The starting design is a 63-residue, three-helix minibinder, modelled against RNA polymerase subunit sigma-70 from a Poribacteria bacterium.

Target sequence: MTHDLTEHRDFVDEAVGRLCRVYYRHSQREDRMDIASEVLLAAHRRAEVAPAGDAQAFRGWLHQIARNIVRNWSRRAGVAARVVVGDMGADEGSGADAPAYAVEADEAIMRHESANAVWDAVSDLSEMHRQVVWLFYVDDTPVDDIAKRLGIRPGTVKSRLHHARSRLAAKLGHDFRH

Starting design: MSAREEIEALKKELREIWRYARRNPDEPLDPDTKKYVDELFSELLYLKFTSGEEEEIWERNAR

A model of the two together, with the target as the first chain:
């Protein structure tokens, strides 16, 4: 059963506003209203691939659609402010297409449920452990460089990573045994 | 999209949000954006752990 999009209008409005603070800081109020309408329209057109189930999963999907649309608006605004010299075929291909997000929503839902278990493990980590995990997995920073950046021993970095891996494995082992 | 392509897309987005936050220290990320970051971060870790990439990185650093 698909969700009634009118129940999520306020969420979309708030999400667009917050996403614009990150990706489209100089947006006008009218732009944000148009973006929100575009989000709801895109979600409606892709209702067939929308996650079935709880509202959190559905709102996560709406947020992904909103993110793509906000970034697309920001990119278009940035291009309009620049000389057109750049052959921007990549913009069309790299535009992190809103359609691509919508098409992948069912897979994102399944990963989102498993990611909730990961999220719980990450949320339980202290800030020091979160810093190490971020540098190692997001920035791909080698252990020795993490140690230098944080002013701790490489052994401590390894210990924090091992702790985080053990907690993630404990949270995910049942869900990812196969 | 392959797991590796999705991992790279997630890293790119997380790094872009991080770069924005570093450039704008007087404007902390709002709670929904922080939640979004945590969701992306959790998805990234999920993919790295299930795709085998994490084991490759760990083995490299264990040497």

The binder's second helix lies along the target, setting F41, L45 and F49 into a largely hydrophobic surface that includes target V133, W134 and Y137. From the first helix, K11 and R15 form salt bridges with the target's acidic D139/D140 patch. The third helix gathers I57, W58 and N61 around target F136.

All structures and outcomes here are computed rather than measured, with changes in binding reflecting how a structure predictor rates each variant's interface. Each design is made from the best so far, called the baseline, and compared with it.

## The middle of helix 2

What happens with E43K and Y46W? The pair is disfavored by the calculation. In the baseline, binder E43 forms a salt bridge with target R111, while binder Y46 rests against target R111 and S114. Lysine could repel that arginine and tryptophan could crowd it, but the variant cannot be placed reliably enough to tell.

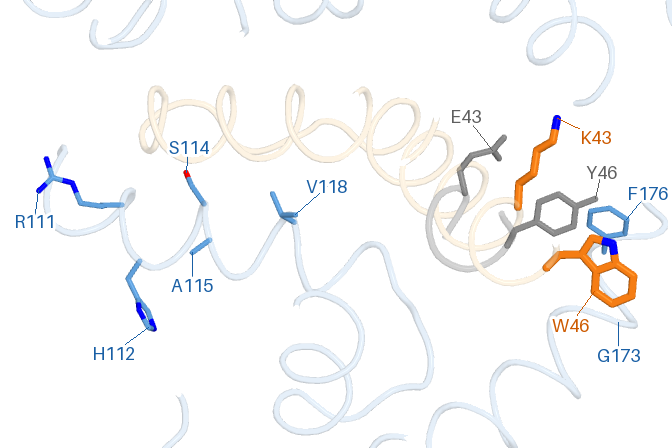
Y46W and E43K near target R111, S114 and V118, with old side chains gray, new ones orange and target residues blue. In every panel, a dashed line is a polar contact in that particular model; the discussion ignores those that don't recur across predictions.

## Charges on all three helices

How do K11E, E13K, D38E and E54Y fare together? The calculation disfavors them. Binder K11, D38 and E54 originally pair with target D140, R130 and R165, respectively, while binder E13 has no steady partner. Placing an acid near target D140 may be costly, though four substitutions and an uncertain pose leave the cause open.

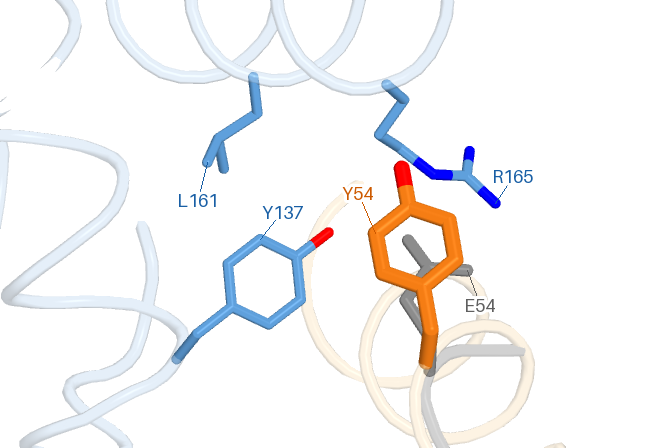
E54Y, laid onto the earlier design's pose, beside target Y137, L161 and R165.

## The start of helix 2

What does D32Y do alone? It is favored by the calculation and becomes the baseline. The aspartate only grazes target H63, whereas tyrosine settles against target F11, R59, G60 and H63. Its broad ring probably covers a surface that the short acid cannot. The binder also shifts, gaining a hydrogen bond from its D30 to target H63 and losing the contact between its F49 and target R165.

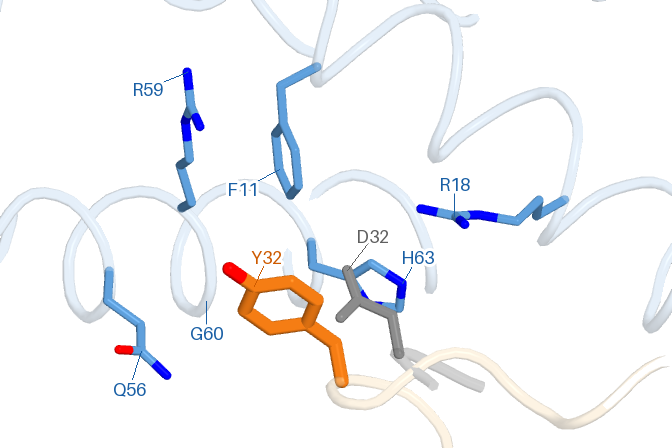
D32Y among target F11, R59, G60 and H63.

## An amide at position 35

Does K35N make a difference? The calculation is essentially indifferent, so the baseline stays. Lysine and asparagine both merely brush target W119 from helix 2, suggesting that neither contributes much to the interface.

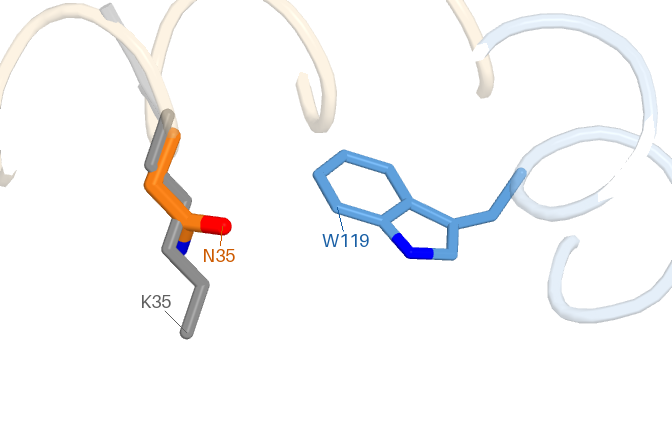
K35N beside target W119.

## Arginine at position 32

What about Y32R? This design is strongly disfavored. The tyrosine's contacts around target F11 and H63 disappear, and in a shifted pose the arginine lies against target R21. Binder E16 gains salt bridges to target R67 and R71, but these apparently do not compensate. A flexible, positive side chain seems a poor replacement for a ring on this arginine-rich surface.

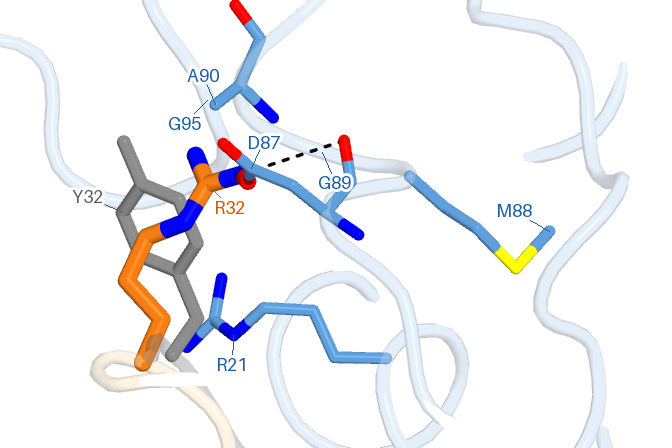
Y32R near target R21, D87 and M88, with the old binder laid onto the new pose.

## Helix 1 and position 42

Where do K11R, L14I, R15V and S42G leave the design? It comes out about level with the baseline and is not kept. Binder positions 11 and 15 give up their salt bridges to the target's acidic patch, and all three new helix 1 side chains touch target W134. Glycine retains little of the serine's contact with target V118 and W119. New links from binder R60 and N61 to target D140 may help offset the losses.

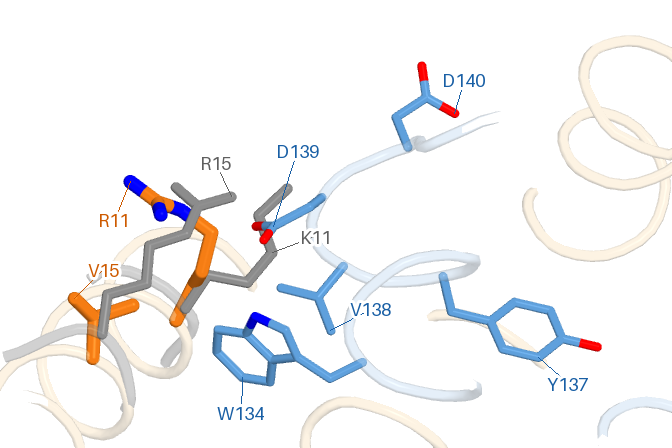
K11R and R15V near target W134, V138, D139 and D140.

## Neighboring helical turns

How does the combination of K35Q and E39Y compare? It is disfavored by the calculation. Binder Q35 sits more fully against target W119 than the lysine does, and binder Y39 keeps the glutamate's contact with that tryptophan while adding target H63. Elsewhere, binder R15 loses its salt bridge to target D140, and binder D30 its hydrogen bond to target H63. Those losses may outweigh the added packing.

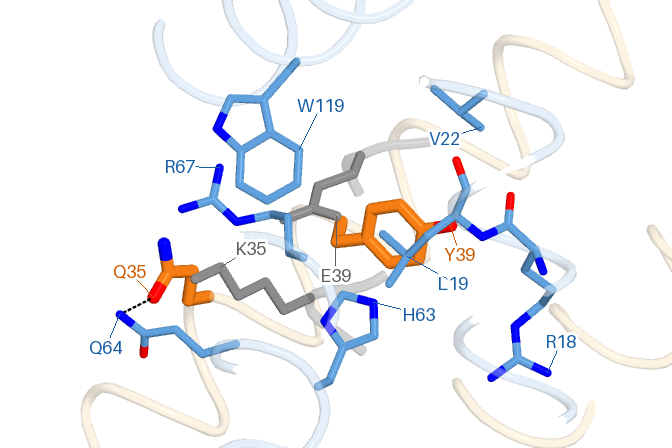
E39Y and K35Q with target H63, R67 and W119.

## Two tryptophans and two polar residues

What follows from K11W, D30S, Y36W and N61Q? The calculation strongly disfavors the set. In the baseline, binder K11 pairs with target D140, binder D30 bonds to target H63, and binder Y36 leans on target R67. Binder N61 nestles against target F136 and P142. The bulky tryptophans may be hard to accommodate, but without a dependable pose no single substitution can be blamed.

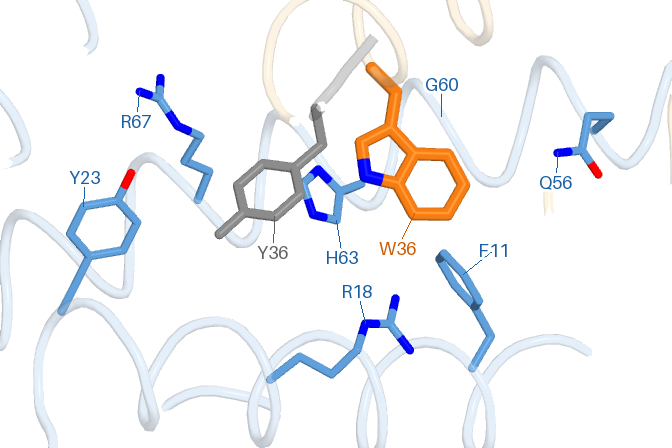
Y36W near target F11, H63 and R67.

## Proline and leucine

How are S42P and N61L received? They are heavily disfavored, and the model finds no convincing placement. Binder S42 normally meets target V118 and W119 from the middle of helix 2. Proline lacks the backbone hydrogen a helix needs, so distortion is plausible. Replacing the binder's polar N61 beside target F136 and P142 could also contribute.

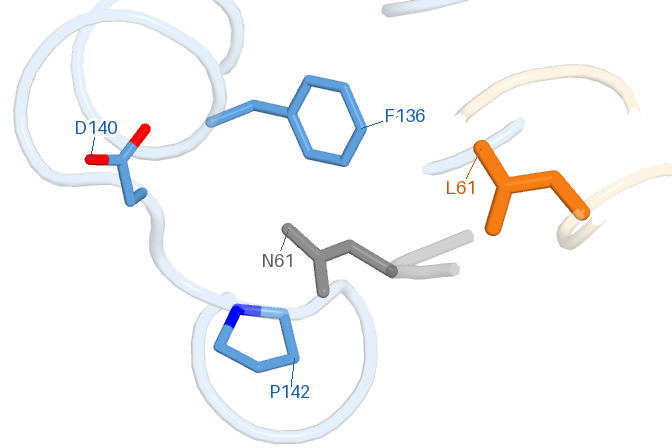
N61L, laid onto the earlier design's pose, near target F136, D140 and P142.

## Positions 48 and 57

What is the effect of K48M with I57T? The pair is strongly favored by the calculation, and both substitutions enter the baseline. On helix 2, methionine keeps the lysine's packing against target Y137 but drops its hydrogen bond to that residue's backbone and its salt bridge to target D140. On helix 3, threonine touches target F136 as isoleucine does.

Binder R60 now pairs with target D140, and binder F49 regains target R165. An uncharged chain may suit the spot beside target Y137 better, although neither substitution is tested alone.

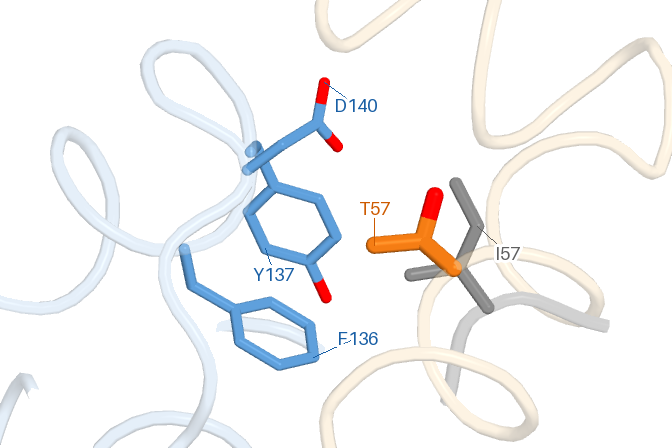
I57T beside target F136, Y137 and D140.

## Serine at position 44

Does L44S change the picture? Yes, the calculation disfavors it. The helix 2 leucine rests on target V138, while serine has no consistent partner. Binder K11 picks up contacts with target Y137 and V138, but the loss of hydrophobic packing probably matters more.

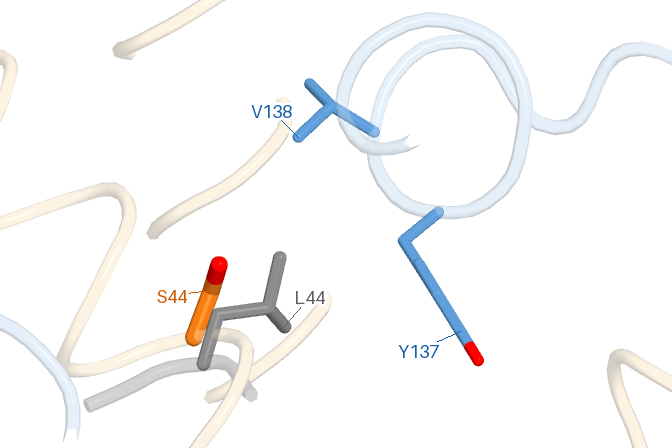
L44S next to target Y137 and V138.

## Across helices 1 and 2

What comes of K11R, R23F, L44N and Y46L? This combination is disfavored. In a shifted pose, binder R11 bonds to the target backbone in place of the lysine's salt bridge, and binder F23 removes a positive charge near target R25 without making a steady contact. Binder N44 only skims target Y137 and V138, and binder L46 loses the tyrosine's reach to target H112 and L172. Thinner packing along helix 2 is a plausible cause.

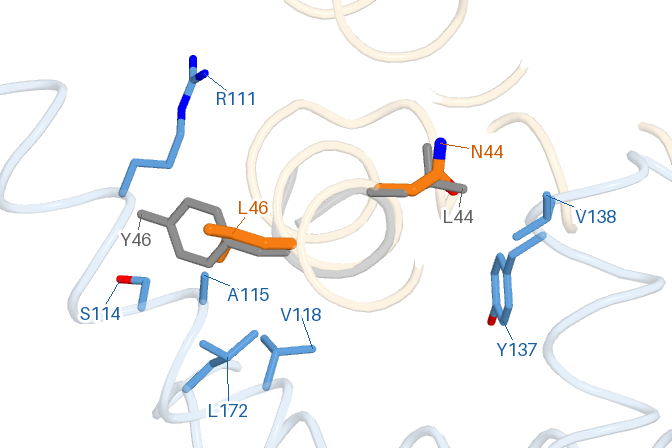
Y46L and L44N near target V118, V138 and L172, with the old binder laid onto the new pose.

## Two aromatic substitutions

How do R23Y and Y32F compare with the baseline? The calculation disfavors them. Binder Y23, like the earlier phenylalanine there, finds no lasting partner. Binder F32 preserves the ring's packing but cannot make the tyrosine's hydrogen bond to target Q56, and the bond from binder D30 to target H63 also goes. The hydroxyl may matter in this pose, though its effect is not isolated.

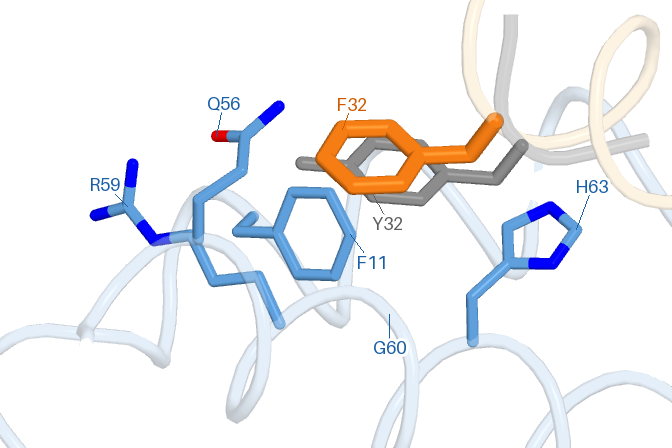
Y32F among target F11, Q56, R59, G60 and H63.

## Two shorter side chains

What happens with D30S and E39D? Together they are favored, and both are carried forward. In the binder's loop, position 30 leaves target R18 and H63 and lightly touches target D54 and A57. Binder position 39 moves from target R111 and W119 to target H63, adding a salt bridge with target R67.

The whole binder shifts, bringing its M1 and E6 to target R21. The predicted gain may come from this new seating more than from any one contact.

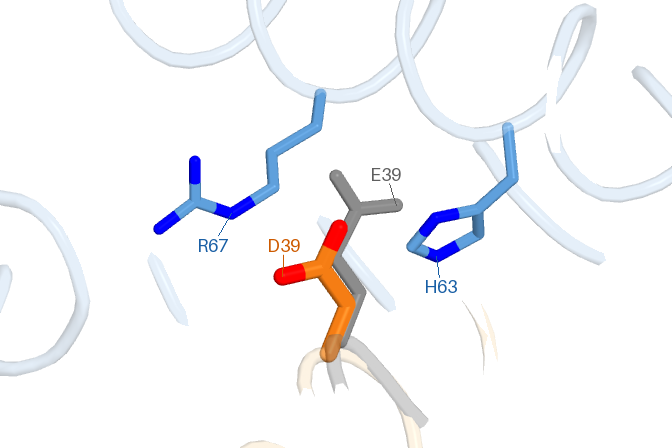
E39D beside target H63 and R67, with the old binder laid onto the new pose.

## Positions 3 and 38

Where do A3K and D38G lead? To a design that the calculation strongly disfavors. Both original residues make only glancing contacts, so their own interactions explain little. The pose changes, however, and binder M1 and E6 lose their links to target R21. Lysine might be unwelcome near that arginine, or glycine might loosen this turn of helix 2.

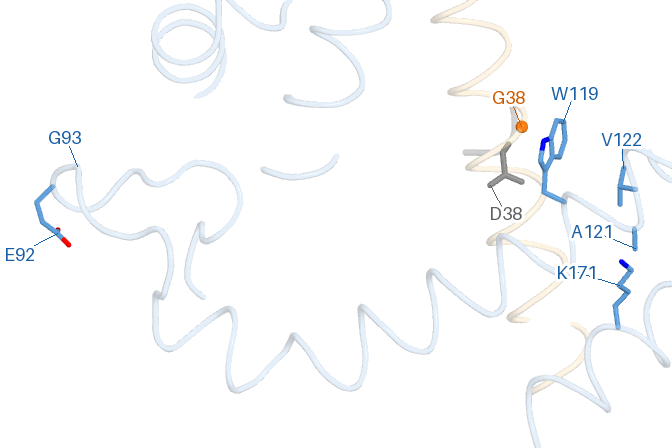
D38G near target W119, A121 and V122.

## The loop and position 40

What do E27T and L40W bring? The result is strongly disfavored. Binder loop position 27 has no regular contact before or after. On helix 2, leucine touches target H63, while tryptophan also reaches target F11, A15 and R18. Meanwhile, binder M1, I17 and Y36 lose contacts with target R21, Q56 and R59, respectively. The large ring may gain its space at the expense of the surrounding fit.

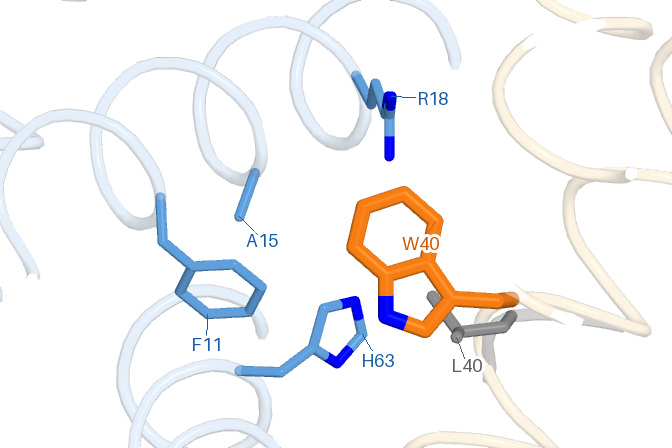
L40W among target F11, A15, R18 and H63.

## Three small residues and a glutamine

How does a design with W18A, V37Q, S42G and E54A fare? It is favored by the calculation and becomes the baseline. Binder A18 gives up most of the tryptophan's packing on target V118 and W134, while binder position 37 moves from target A121 to W134. Binder G42 just reaches target V118, where the serine has no steady contact. Binder A54 loses the glutamate's hydrogen bond to target Y137 and salt bridge to target R165.

Elsewhere, binder D39 loses its salt bridge, but binder F41, Y46 and T57 gain contacts with target R130, A115 and Y137, respectively. Smaller side chains may let the helices settle closer, though the credit belongs to the set.

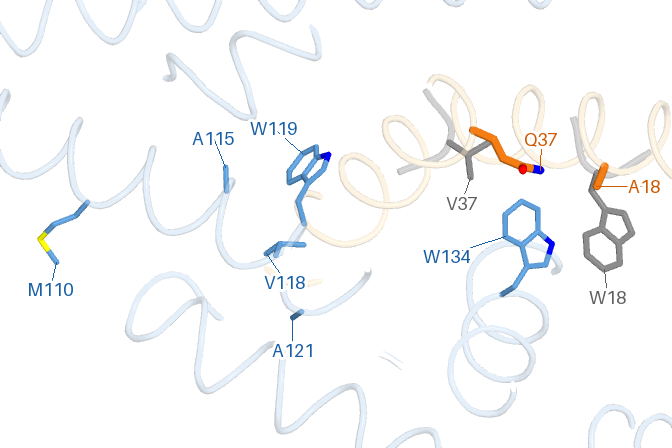
W18A and V37Q near target V118, A121 and W134.

## Hydrophobic residues along helix 2

What results from F41W, E43F, Y46M and T50W? The calculation disfavors them by a wide margin and yields no trustworthy pose. In the baseline, binder F41 fits among target V122, V133 and W134, and binder E43 bonds to target R18 and H63. Binder Y46 and T50 both touch target L172. Overfilling occupied spaces while removing polar bonds could explain the result, but the individual effects are unknown.

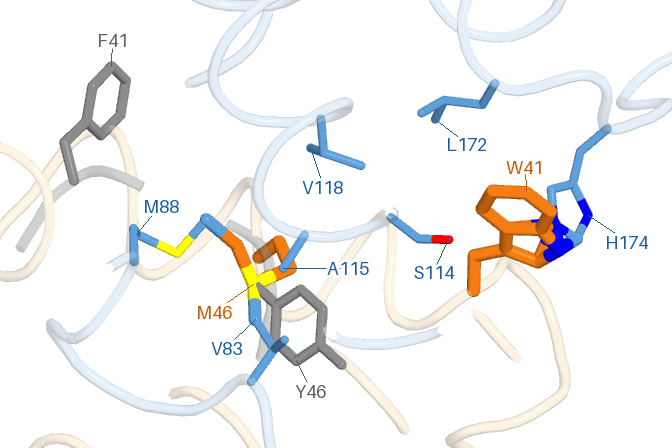
Y46M and F41W with target S114, A115, V118 and L172.

## What the target wants

The best design overall carries W18A, D30S, D32Y, V37Q, E39D, S42G, K48M, E54A and I57T. It is strongly favored over the start, and its interface is predicted with confidence.

Final design: MSAREEIEALKKELREIARYARRNPDEPLSPYTKKYQDDLFGELLYLMFTSGEAEETWERNAR

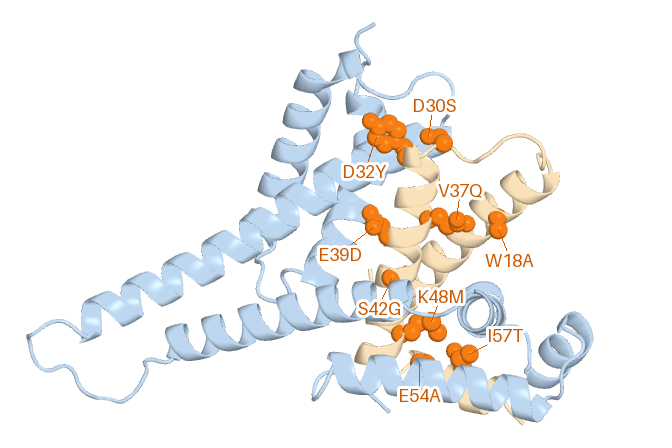
The whole final complex, with the target pale blue, the binder pale orange and side chains that differ from the start as orange spheres.

The predictions favor a hydrophobic face on binder helix 2. Its F41, L44, L45, M48 and F49 cover the target surface around V133, W134, Y137 and V138, while its Y46 reaches target V118 and L172. Single substitutions support leucine over serine at binder position 44, and tyrosine over aspartate or arginine at position 32. That tyrosine ends up against target P51, A57 and W61, with binder Y36 occupying its earlier site. On helix 3, binder T57, W58 and N61 surround target F136.

Around this core, the favored design mostly matches charges. Binder K11, R15 and R60 face target D139 or D140, and binder E6, E13, D38 and E43 meet target arginines. Not every salt bridge is needed, since those at binder positions 48 and 54 disappear in favored designs. Small residues at binder positions 18, 30, 42 and 54 are supported only as parts of combinations.

The predictions argue against small polar residues at binder position 44 and, less directly, against proline within helix 2 or replacing binder E43 and Y46. Extra bulk also calls for caution: every design that introduces tryptophan is disfavored, although each carries other substitutions too.